Side-chain replacements in a minibinder against NrdR

NrdR is a bacterial transcriptional repressor of ribonucleotide reductase genes. The site examined here was largely helical, with nonpolar patches bordered by charged side chains, and the binder was a three-helix protein of 65 residues.

Target sequence: MKCPFCGSMDTRVLDSRPTLDGTAIRRRRECSSCGKRFTTYERYEEAPVLVVKKDGRREKFDREKIKNGMIKACEKRPVTYEQIEEAVNRICLKLREEGSFEVETKRIGELVMEELKKLDQVAYVRLASVYRDFREVDQFLEIVKELKREKEGEEQ

Starting binder: NEEDEAYVELFDSYAEKLIEAVENGDDEEYAKLMSGKRRKMPRRVMKKIRQVQRKMAKDFEDLIL

Backbone model:
């Protein structure tokens, strides 16, 4: 492993022990070049979630893209930055629980729309045409009726 | 731009009124809003509203999808 102080690749492990909760291996390391000691942790790598775009291209998952998209969707709506941050955290947690190395961008869009529906009904309706061929006001009104049915279900 | 913002506000206002009418069970207000859509709402306004919504959806698609 490269020394974080001098950049030498000549480092060695002095000691390895599991952490108290057993989720990581703590390693004490020493650089042979500069003599400095440092600690590293070996953890389960949360698989970097790759996003499969519509054209089949892969890019690294970036929660800032999701956050920026939700900020834009809620522009001039009564939705706070904290509400958006919490929604992004829920999306990221759900993707992690699904456990896939790759996620389709469509799936991310679905999770974003689910959170927007909870945050602000108008913001949800602004973007509902992404997942519906929304060409007429009648389709807009059908989305509004759908929101009404879900609210009645929650009251039960 | 300012024109787009004005049509976003118009879209939001219409959406809020429809959502409120449905939530309140106000069938008279719902019918009034639907009638305006079919007979009294200018085609120019409807065209602009759809253009703004498509732009919002496209911006979201480009940013996230």
């Amino acid at each position: 492993m490269k020394c974080p102080f001098c950049g030498s690749m000549d480092t060695r492990v002095l000691d390895s022990r599991p952490t108290l909760d057993g989720t990581a291996i703590r390693r004490r390391r020493e650089c042979s070049s500069c003599g400095k000691r440092f600690t590293t942790y070996e953890r389960y790598e949360e698989a970097p979630v790759l996003v499969v775009k519509k054209d089949g291209r892969r890019e690294k998952f970036d929660r800032e893209k999701i956050k920026n998209g939700m900020i834009k969707a809620c522009e001039k709506r009564p939705v706070t930055y904290e509400q958006i941050e919490e929604a992004v955290n829920r999306i990221c947690l759900k993707l992690r629980e699904e456990g896939s190395f790759e996620v389709e961008t469509k799936r991310i869009g679905e999770l974003v729309m689910e959170e927007l529906k909870k945050l602000d009904q108008v913001a949800y309706v602004r973007l509902a045409s992404v997942y519906r061929d929304f060409r007429e006001v009648d389709q807009f009104l059908e989305i509004v009726k759908e929101l009404k049915r879900e609210k009645e279900g929650e009251e039960q | 731009n300012e024109e787009d913002e004005a049509y976003v506000e118009l879209f939001d206002s219409y959406a809020e009124k429809l959502i409120e009418a449905v939530e309140n069970g106000d069938d008279e207000e719902y019918a009034k809003l639907m009638s305006g859509k079919r007979r009294k709402m200018p085609r120019r306004v409807m065209k602009k509203i759809r253009q703004v919504q498509r732009k919002m959806a496209k911006d979201f698609e480009d940013l996230i999808l």

Binder helix 1 initially lay against target V122, V125, F140 and V144, helix 2 touched target L141, and helix 3 reached a patch around target I66, G69, V112 and L127. Each step altered the working design, meaning the best variant up to that point. All structures and binding changes came from computational prediction rather than measurement.

1. Carrying K37M, the binder improved on the starting design in predicted binding. The lysine in helix 2 had made no lasting contact with the target, whereas methionine lay against target V137 and F140. An uncharged, flexible chain probably suited this nonpolar patch better. Binder R38 and R50 also formed salt bridges with target D138 and D133, respectively, although two hydrogen bonds were lost elsewhere. K37M was kept.

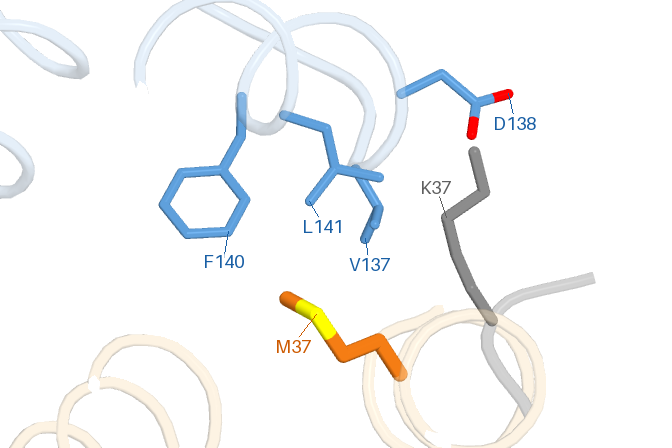
K37M beside target V137, D138, F140 and L141, with the old side chain in gray, the new one in orange and target residues in blue. These views use one predicted model apiece and draw its polar contacts as dashes; some don't hold up in repeat predictions, and the text doesn't count them.

2. Once I19W and D62T were introduced, the binder became weaker in the prediction. I19 in helix 1 had nestled among target Q121, V122 and V144, while D62 in helix 3 only grazed target K53. The variant could not be placed reliably, so its contacts were unknown. Tryptophan may have been too bulky, but the two replacements were not separated, and neither was kept.

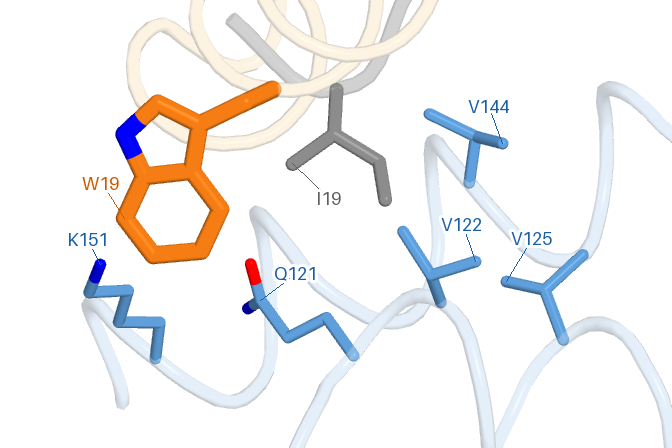
I19W superimposed on the earlier design's pose, with target Q121, V122, V125 and V144.

3. With E5L and L18H included, the binder was expected to underperform the working design. In helix 1, L5 still touched target K76 but could not form the glutamate's salt bridge. L18 had contacted target F140 and L141, whereas the more polar histidine reached only F140. Either loss could have contributed, and both replacements were dropped.

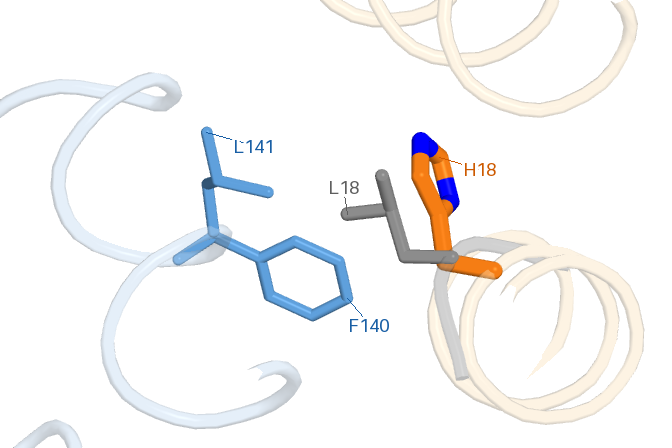
L18H beside target F140 and L141.

4. Carrying F60H, the binder was impaired in modelled binding. The phenylalanine in helix 3 had contacted target G69, A73, V112 and L127, while histidine met only target G69 and K72. Binder F11 also lost contact with target R126. A polar ring was probably a poor match for the valine and leucine in this patch, and F60 stayed.

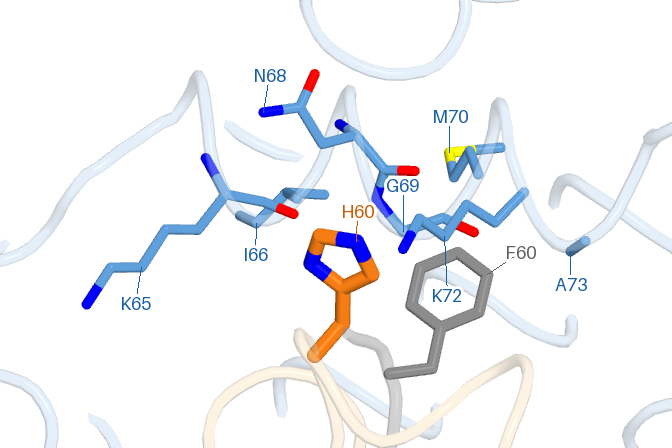
F60H with target I66, G69, K72 and A73.

5. Once I19Y was introduced, predicted binding became far weaker. No reliable pose emerged to show what became of the contacts with target Q121, V122 and V144. Together with step 2, this suggested that a large aromatic ring did not fit the space occupied by isoleucine, which was retained.

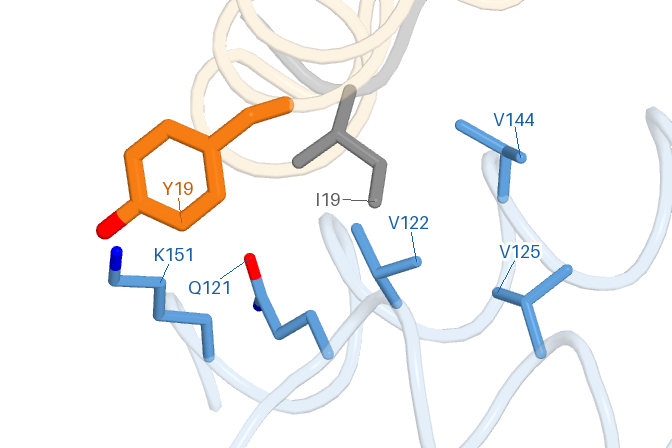
I19Y superimposed on the earlier design's pose, with target Q121, V122, V125 and V144.

6. With Q53F included, the binder was predicted to outbind the working design. The glutamine in helix 3 had only brushed target R126, S129 and V130, whereas phenylalanine rested against R126. An aromatic ring can cover an arginine's aliphatic stem or interact with its charged end, and either could explain the gain. Q53F joined K37M in the working design.

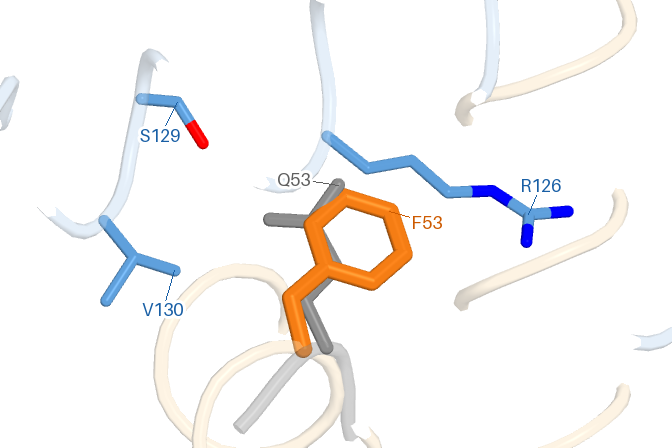
Q53F with target R126, S129 and V130.

7. Carrying M56L and F60L, the binder was essentially unchanged in computed binding. In helix 3, position 56 went from marginal contacts to packing against target K72, A73 and L127. Position 60 kept target G69 but lost V112 and L127. The gain at one position may have offset the loss at the other, and the pair was not adopted.

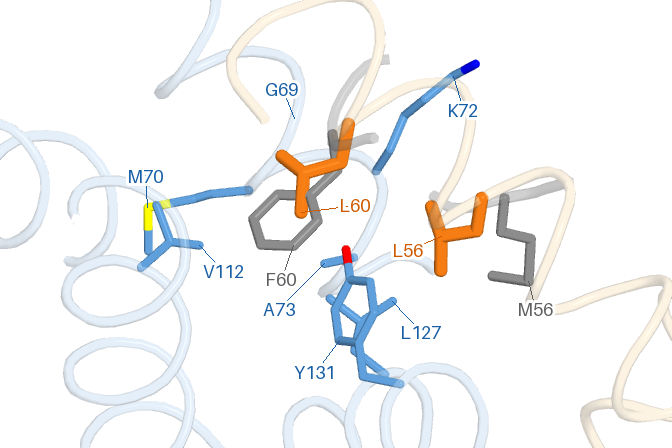
M56L and F60L with target G69, K72, A73, V112 and L127.

8. Once L65Q was introduced, the modelled binder became neither tighter nor weaker. The terminal leucine had scarcely reached target T105. Glutamine lay against target K54, and their backbones shared a hydrogen bond. Contacts at a potentially mobile chain end may have been worth little, and L65 remained.

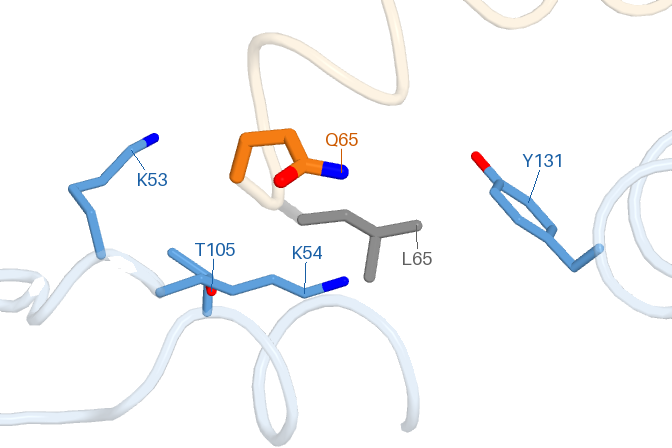
L65Q with target K53, K54, T105 and Y131.

9. With D62S included, the binder was expected to track the working design closely. Neither aspartate nor serine held a persistent contact with the target, which plausibly explained why removing the charge mattered so little. D62 was retained.

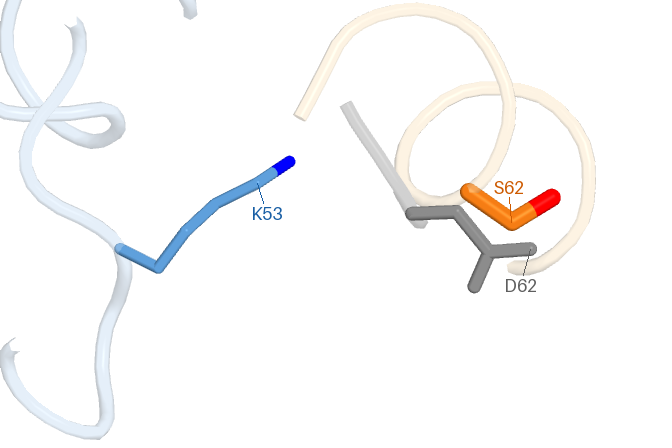
D62S near target K53.

10. Carrying M46I, the binder showed about the same predicted binding. The methionine in helix 3 had touched target E136 and V137, and isoleucine touched target F134, R135 and V137, while binder R54 lost target V130. Either nonpolar chain seemed able to cover V137, and the replacement was not kept.

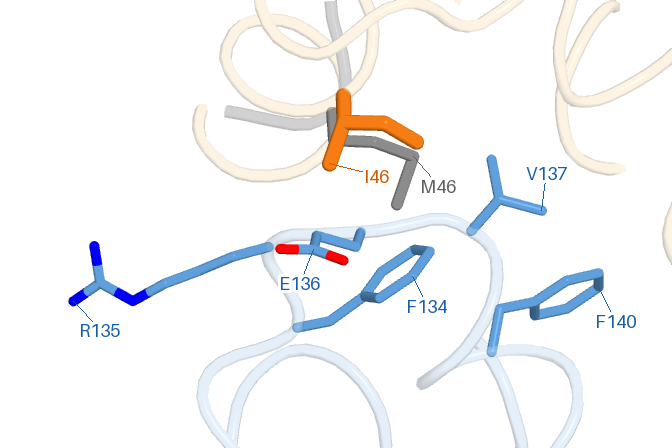
M46I with target F134, R135, E136 and V137.

11. Once L63M was introduced, computed affinity neither rose nor fell appreciably. The leucine, late in helix 3, had skimmed target K65 and I66, whereas methionine settled against target N68 and G69. Meanwhile, target L141 lost binder L18 and M34 and gained binder Y30. These exchanges apparently brought no net benefit, and L63 stayed.

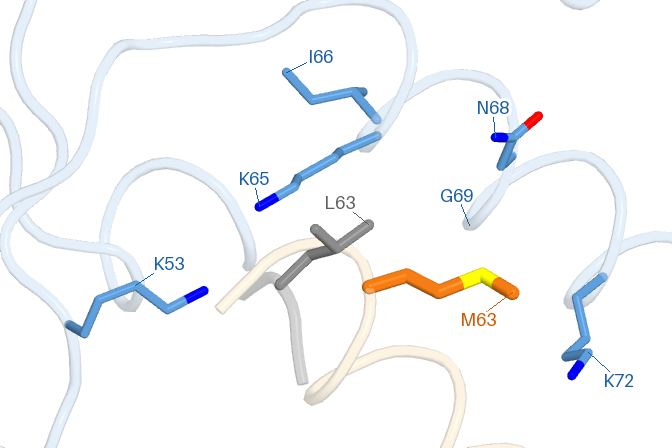
L63M with target K65, I66, N68 and G69.

12. With E61K included, the binder stayed level with the working design in the prediction. The glutamate in helix 3 had made only glancing contact with target Y131, and lysine found no stable partner. Reversing the charge probably mattered little because neither residue formed a salt bridge in this background. The replacement was set aside.

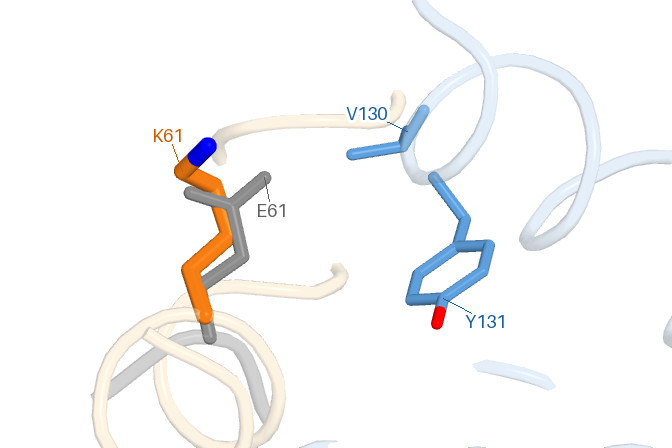
E61K near target V130 and Y131.

13. Carrying M34L, the binder was effectively unchanged in modelled binding. Both side chains reached from helix 2 to target L141, suggesting that either supplied enough nonpolar surface. Binder Y30 also came into contact with that leucine, without evident benefit. M34 was retained.

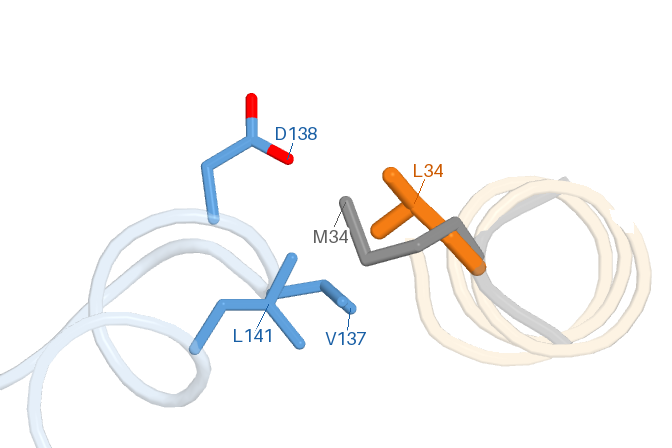
M34L with target V137, D138 and L141.

14. Once I19L was introduced, the binder was predicted to be neither tighter nor weaker. Leucine preserved the contacts with target Q121, V122 and V144. Set against the aromatic replacements, this implied that the position accepted different branching provided the chain stayed aliphatic and similar in size. The working design kept I19.

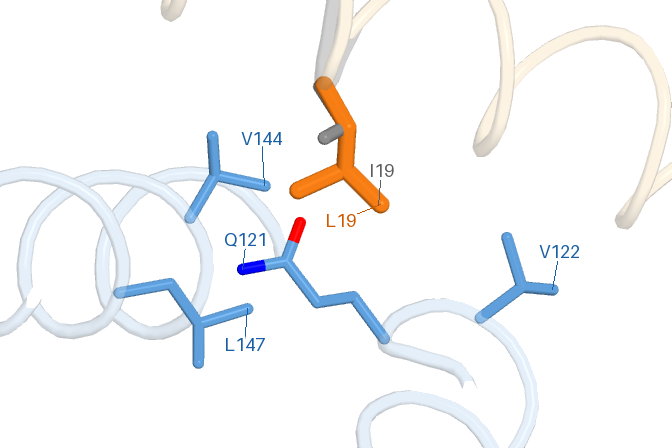
I19L with target Q121, V122, V144 and L147.

15. With A57M and F60L included, the binder was expected to outbind the working design. The alanine in helix 3 had hardly reached target L127, whereas methionine extended across target K72, A73, R126 and L127. L60 maintained the contacts with target G69, V112 and L127. Elsewhere, binder L63 gained target V51 and I66, while binder D12 lost its salt bridge to target R77. The pair probably filled the patch more fully, although neither replacement was tested alone. Both were carried forward.

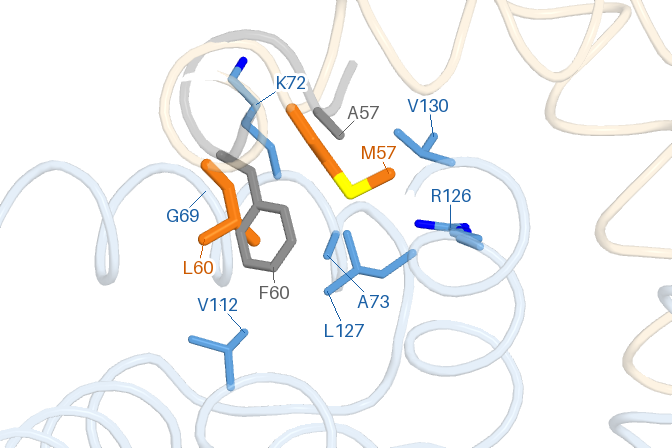
A57M and F60L with target G69, K72, A73, V112, R126 and L127.

16. Carrying D12R and L63D, the binder was impaired in predicted binding. D12 in helix 1 had formed a salt bridge with target R126, and arginine instead brought a like charge close to it. L63 had lain against target V51, I66 and I108, whereas aspartate merely grazed target K65. Repulsion and lost nonpolar packing were both plausible causes, and the pair was discarded.

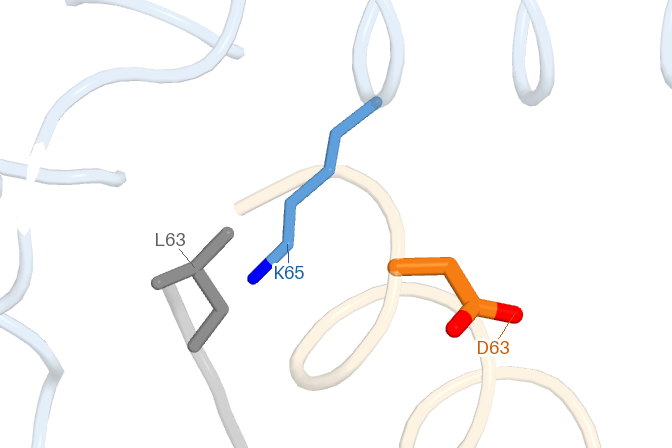
L63D near target K65, with the old binder superimposed on the new pose.

17. Once E61V was introduced, the binder became tighter in the prediction. Both residues contacted target V130, so the local contacts alone did not explain the gain. Since lysine had made no difference earlier, a nonpolar side chain may have suited this neighbour better than either charge. Contacts also shifted elsewhere, with binder M46 and R50 packing against target R135. E61V was kept.

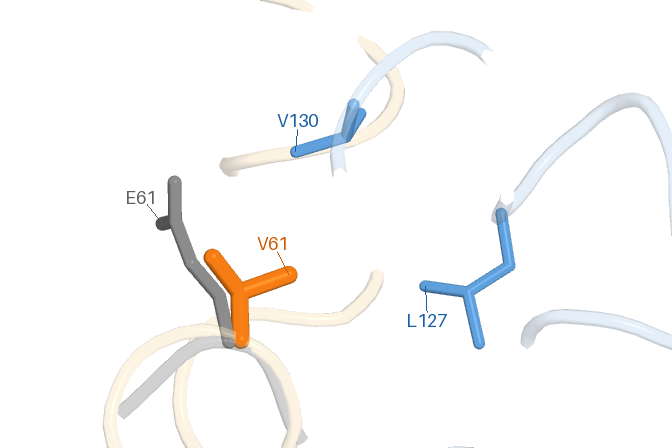
E61V with target L127 and V130.

The best design overall combined K37M, Q53F, A57M, F60L and E61V. It ranked far above the starting binder in predicted binding, and its interface was modelled with confidence.

Final binder: NEEDEAYVELFDSYAEKLIEAVENGDDEEYAKLMSGMRRKMPRRVMKKIRQVFRKMMKDLVDLIL

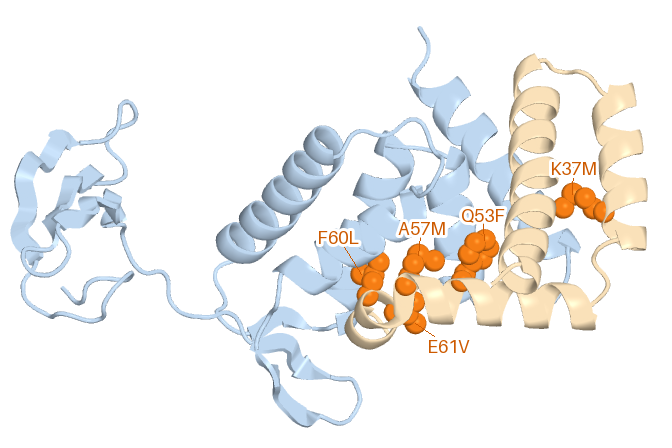
The final complex, with the target in pale blue, the binder in pale orange and side chains that differ from the start as orange spheres.

Taken together, the predictions favored nonpolar coverage of two target regions. Around target V137, F140, L141 and V144, the interface rested on binder F11 and L18, with isoleucine or leucine at 19, methionine or leucine at 34, methionine at 37, and methionine or isoleucine at 46. Around target I66, A73, V112, L127 and V130, they favored binder M57 paired with L60, valine at 61, and nonpolar chains at 63 and 64. Target R126 was best served by phenylalanine at binder position 53 and apparently by an acid at 12, while binder E16, E23, R38, R43 and R50 supplied further salt bridges.

The predictions argued against large aromatic residues at binder position 19 and histidine at 60. Less certainly, because they were tested in pairs, they also disfavored leucine at 5, histidine at 18, arginine at 12 and aspartate at 63. Serine at 62 and glutamine at 65 were tolerated but offered no predicted gain.